Substitutions in a minibinder against a Helicobacter DUF779 protein

The target was the DUF779 domain-containing protein from Helicobacter.

Target sequence: MAQNPPKSNQNLNQDSSQTPPKRVIATQEALALISRLTQENNQEHNQETKNADKQSSQIIFVQSGGCCEGSVPICTLRSDFALGEADILIGNIGGADFYLHQSMLEYYKSTQLIIDAKEGFGSEYSLEYGSGWKFELSLRLFGDEEIALLEQ

Starting binder sequence: SSSAEIEDGIVDVTIPAEVGKLFSFFVESDGDFYGVIFKIKSKDGDNIKSVVTLSNIDKPDTKYELTQLKAETLPDGLVRQIFRITPIN

All the structures and binding changes described here were computed predictions, and none was measured.

1. Versus the starting design, the F26L mutant was predicted to bind worse. Phe26, on the binder's third strand, had rested against His101, Ser103 and Met104 of the target, where a strand gives way to a helix. With leucine there, the complex could not be modelled reliably, so there were no new contacts to compare. Leucine is still hydrophobic, which suggested that this patch needed the reach and flat face of the ring. Phe26 was kept.

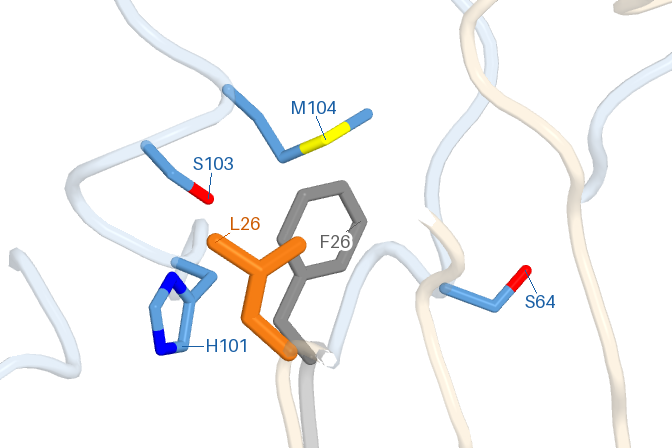
Close-up of F26L with target Ser64, His101, Ser103 and Met104, showing the old side chain in gray, the new one in orange and the target's residues in blue. Throughout, dashed lines are the polar contacts of just the one model drawn; the text counts only contacts that most of the models share.

2. K21W in the binder, when compared with the starting design, produced looser predicted binding. Lys21 sat in a binder loop, where it hydrogen-bonded to the backbone of target Ser79 and lay along Asp80, Phe81 and Ala82. The mutant had no dependable placement on the target. Lysine offers a slender, flexible chain with a charged tip, and a rigid indole was probably a poor substitute along this partly acidic stretch. The substitution was dropped.

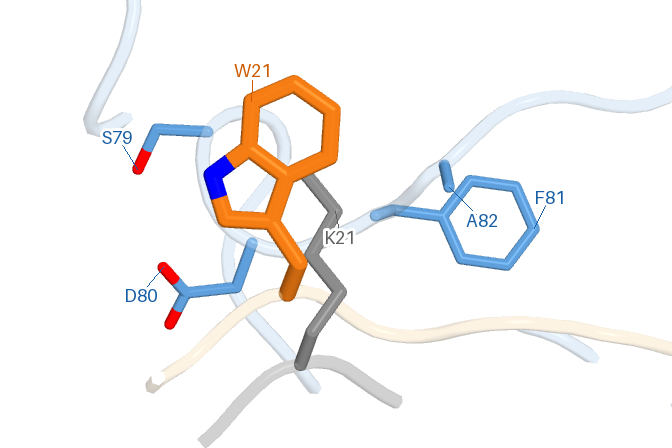
Close-up of K21W with target Ser79, Asp80, Phe81 and Ala82.

3. As far as binding the target went, K21H was predicted to be detrimental. The arrangement of the complex was again uncertain, leaving the fate of the contacts with target Ser79 to Ala82 unknown. Histidine is smaller than tryptophan, so bulk alone was unlikely to explain both results. Each ring lacks lysine's flexibility and steady positive charge, and either property may have mattered beside target Asp80. The starting design remained the best design so far.

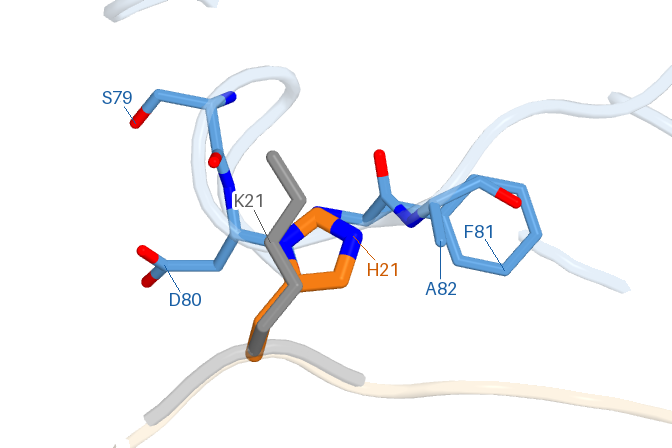
Close-up of K21H, with the mutant laid onto the earlier design's pose beside target Ser79, Asp80, Phe81 and Ala82.

4. L22I, when placed in the starting design, shifted predicted binding favorably and by a large margin. Leu22, the next residue in the same binder loop, had made main-chain hydrogen bonds with the backbone of target Asp80 and Ala82 and leaned on Phe81. Isoleucine kept all of this and also reached target Ile74 and Tyr125. Elsewhere, binder Ile37 and Thr53 gained backbone hydrogen bonds to that tyrosine and binder Lys39 settled against it, while binder Ser24 lost touch with target Phe81. The two side chains are isomers, so shape was the likely cause: branching closer to the backbone may have fitted better between the target's two aromatic residues and helped seat the nearby strands. L22I was carried forward.

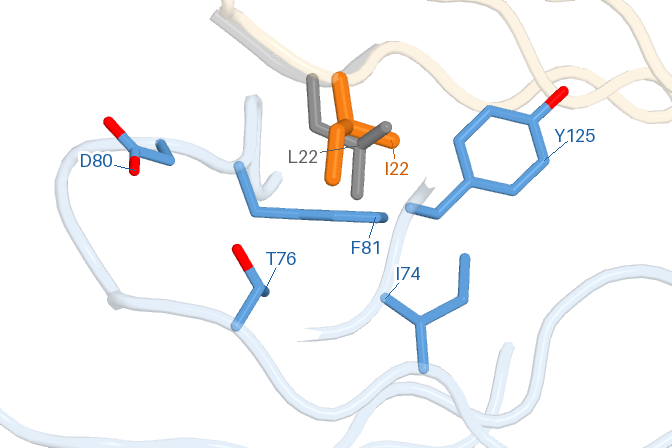
Close-up of L22I with target Ile74, Thr76, Asp80, Phe81 and Tyr125.

5. K41R appeared to impair modelled binding severely relative to the best design so far. Lys41, on the binder's fourth strand, had formed a salt bridge with target Glu124. The arginine mutant gave no trustworthy structure of the complex, so its contacts could not explain the size of the loss. Since the positive charge was conserved, I inferred that the longer side chain or its broad guanidinium group fitted this position poorly. Lys41 stayed.

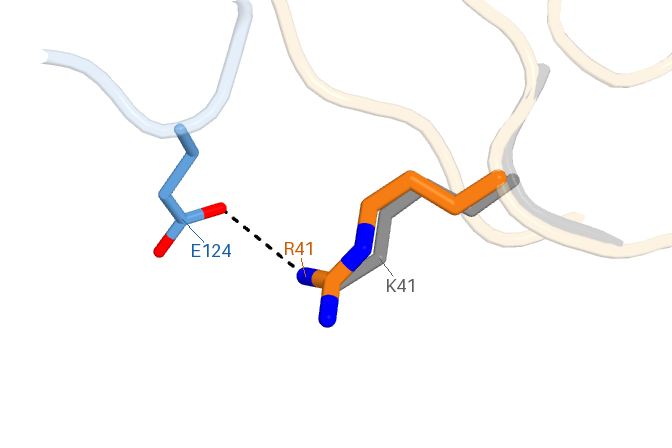
Close-up of K41R with target Glu124.

6. For G20R, set against the best design so far, the prediction was far worse binding. Gly20, just ahead of Lys21 in the binder loop, had only grazed target Asp80, and with arginine there the binder's position became uncertain. An opposite charge next to an aspartate might have looked attractive. Glycine, however, permits backbone angles and close approaches that other residues do not, and a large side chain may have distorted the loop that paired with the target's backbone. The substitution was set aside.

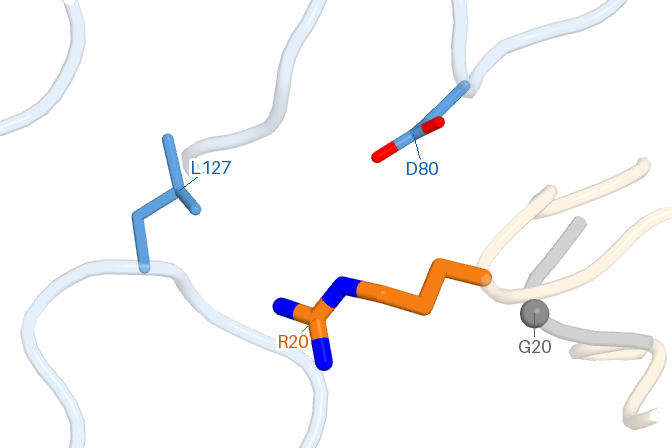
Close-up of G20R with target Asp80 and Leu127.

7. Versus the best design so far, the V51L mutant was predicted to bind better. Val51, on the binder's fifth strand, had touched target Tyr125 and made a backbone hydrogen bond to it. Leucine stayed against the tyrosine and extended to target Glu124. The hydrogen bond was absent from this model, although it showed up in later ones containing Leu51. The extra carbon probably let the side chain cover more of this target loop. V51L joined L22I in the best design so far.

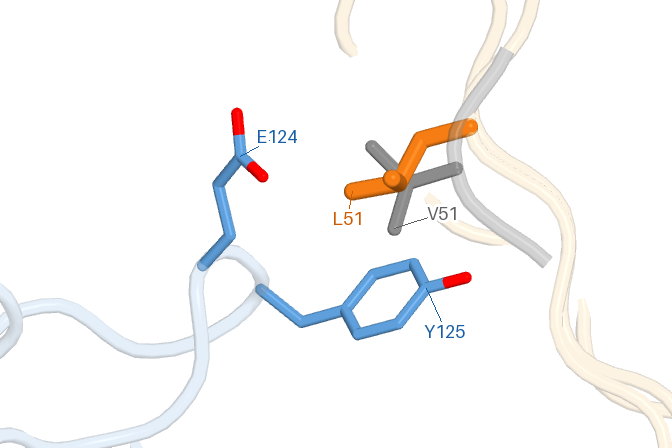
Close-up of V51L with target Glu124 and Tyr125.

8. I22K in the binder, when compared with the best design so far, produced much looser predicted binding. Lysine preserved the loop's main-chain hydrogen bonds with target Asp80 and Ala82, still met Phe81 and Tyr125, and added a hydrogen bond to target Thr76. It gave up the contact with target Ile74, however, and binder Ile37 lost its backbone hydrogen bond to Tyr125. At target Ser103, binder Phe26 took over from binder Phe33. The new polar contact probably could not repay the cost of putting a charge among hydrophobic side chains and losing isoleucine's branched shape. Ile22 was retained.

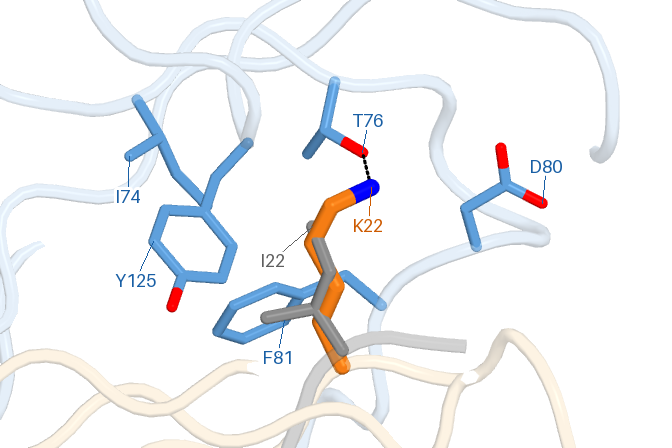
Close-up of I22K with target Ile74, Thr76, Asp80, Phe81 and Tyr125.

9. As far as binding the target went, F38I was predicted to be beneficial. This residue on the binder's fourth strand made only glancing contact with target Tyr125, whether it was phenylalanine or isoleucine. The one other change was the loss of a hydrogen bond from binder Ser24 to target Ser64, so the contacts did not explain the gain. Isoleucine is well suited to strands and might have steadied the segment carrying binder Ile37 and Lys39, but that was conjecture. The best design so far became L22I/F38I/V51L.

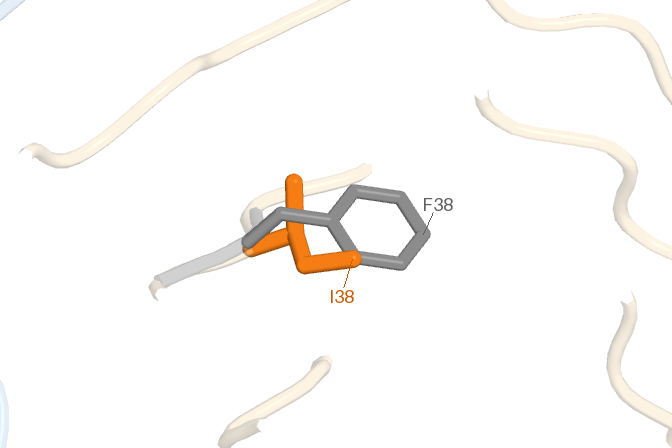
Close-up of F38I, with no target residue near enough to be drawn.

10. G35E, when placed in the best design so far, favorably shifted computed binding. Gly35, also on the binder's fourth strand, had made no consistent contact with the target. Glutamate lay against target Ser64 and Gly65 and hydrogen-bonded both to Ser64 and to the backbone of Gly65 and Gly66. Binder Pro60 also came into contact with target Cys67. A glycine-rich loop leaves its backbone amides accessible, and together with a serine hydroxyl they make good partners for a carboxylate, which plausibly accounted for the gain. G35E was carried forward with the earlier three substitutions.

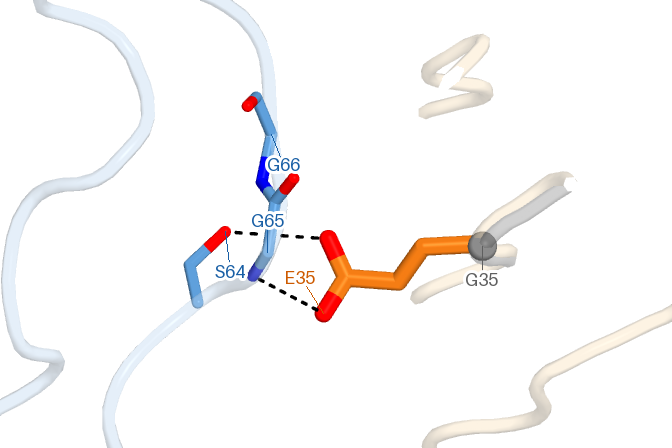
Close-up of G35E with target Ser64, Gly65 and Gly66.

11. F33S appeared to have essentially no effect on predicted binding. Phe33, on the binder's fourth strand, had rested on target Ser103, whereas serine found no lasting partner. Binder Phe26 picked up the Ser103 contact, binder Thr53 met target Cys67, and binder Ser55 hydrogen-bonded to the backbone of target Gly66. In exchange, binder Glu35 and Pro60 lost their packing against target Gly65 and Cys67, respectively. The ring seemed dispensable, perhaps because neighbors could cover for it. With no advantage to the substitution, Phe33 stayed.

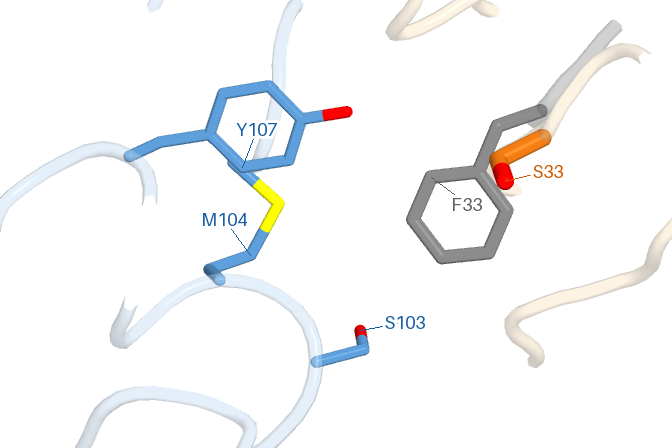
Close-up of F33S with target Ser103, Met104 and Tyr107.

12. For K63G, set against the best design so far, the prediction was roughly equivalent binding. Position 63, on the binder's sixth strand, had no persistent contact with the target as either lysine or glycine. Removing a side chain that the interface did not use presumably cost it little, although glycine can make a strand less stable. The substitution was not adopted.

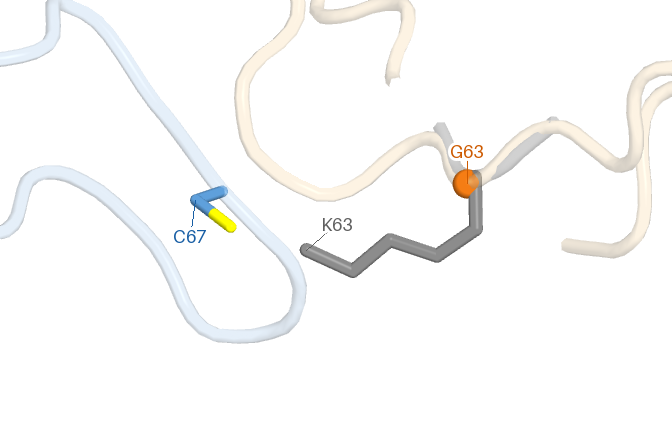
Close-up of K63G with target Cys67.

13. Versus the best design so far, the L51F mutant was predicted to bind about equally well. Like leucine, phenylalanine on the binder's fifth strand lay against target Glu124 and Tyr125 and made a backbone hydrogen bond to the tyrosine. Farther away, binder Phe33 gained a contact with target Tyr107. Taken with the valine result, this suggested that the position rewarded a hydrophobic side chain long enough to reach Glu124, with little to gain from further bulk. Leu51 was kept.

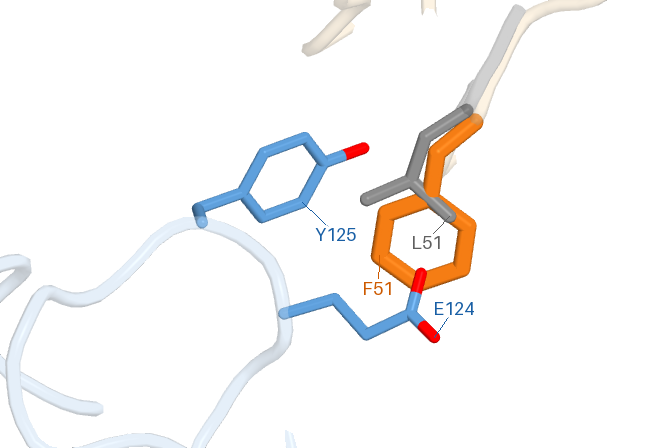
Close-up of L51F with target Glu124 and Tyr125.

14. P60L in the binder, when compared with the best design so far, produced about the same modelled binding. Pro60, in a binder loop, had sat against target Cys67, while leucine merely brushed target Gly65 and Gly66. Binder Ile37 and Thr53 took up contacts with the cysteine and binder Phe26 met Gly65, but binder Glu35 lost its hydrogen bond to target Ser64. These gains and losses around the glycine-rich loop may simply have cancelled. Pro60 remained.

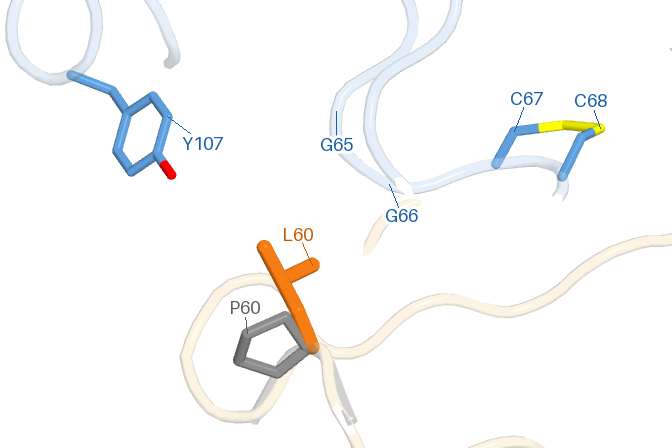
Close-up of P60L with target Gly65, Gly66, Cys67, Cys68 and Tyr107.

15. As far as binding the target went, E35L was predicted to be detrimental. Leucine on the binder's fourth strand still touched target Ser64, but it could not reproduce glutamate's hydrogen bonds to that serine or to the backbone of Gly65 and Gly66. Binder Ile57 also lost contact with target Gly65 and Tyr107, and binder Lys39 lost a hydrogen bond to the backbone of target Glu124. New contacts from binder Phe26 to target Ser64 and from binder Ile37 to target Ile74 did not compensate. Glutamate had now outranked both glycine and leucine, which pointed to its hydrogen bonding as more important than filling the space. Glu35 was retained.

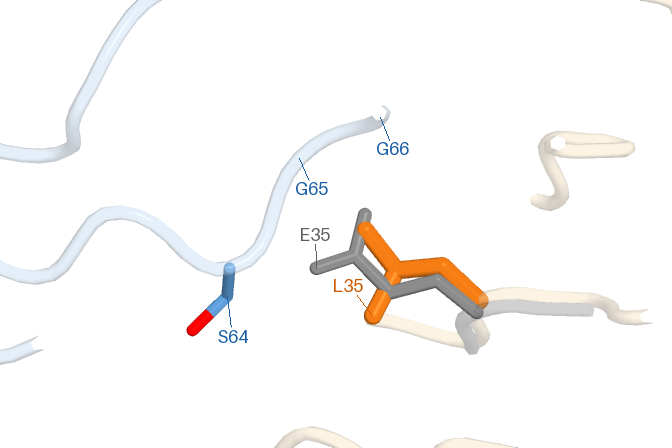
Close-up of E35L with target Ser64, Gly65 and Gly66.

The best design overall was L22I/G35E/F38I/V51L. It was predicted to bind far better than the starting design, and its interface was modelled with confidence.

Final binder sequence: SSSAEIEDGIVDVTIPAEVGKIFSFFVESDGDFYEVIIKIKSKDGDNIKSLVTLSNIDKPDTKYELTQLKAETLPDGLVRQIFRITPIN

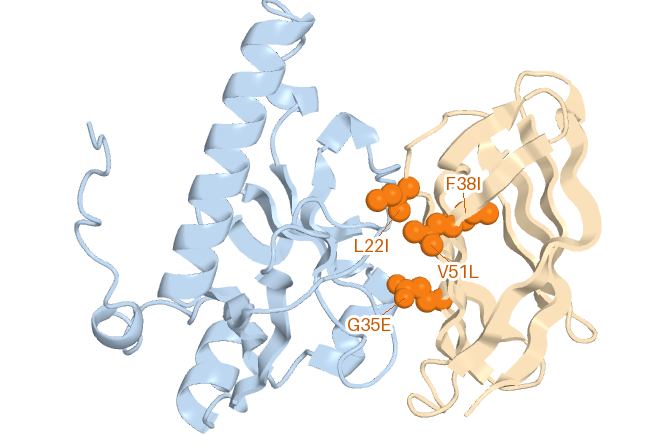
The whole final complex, with the target in pale blue, the binder in pale orange and the side chains of L22I/G35E/F38I/V51L as orange spheres.

Taken together, the predictions favored a binder loop that paired with the backbone of target Asp80 and Ala82, with glycine at binder position 20, lysine at 21 and isoleucine at 22, the last touching both Phe81 and Tyr125 of the target. That tyrosine was a focus of the interface, also engaged by binder Ile37, Lys39, Leu51 and Thr53. In this region the models preferred leucine over valine at binder position 51, with phenylalanine about as good as leucine, and lysine at 41, where it could pair with target Glu124. They also preferred isoleucine to phenylalanine at 38, for reasons the contacts did not reveal.

Across the rest of the site, the predictions favored glutamate at binder position 35 to hydrogen-bond with target Ser64 to Gly66, and phenylalanine at 26 against target His101 and Met104. Binder positions 33, 60 and 63 each tolerated the one substitution tried. The changes to avoid, by these predictions, were arginine at 20 or 41, a ring in place of Lys21, lysine in the hydrophobic setting of 22, and leucine in place of either the aromatic ring at 26 or the carboxylate at 35.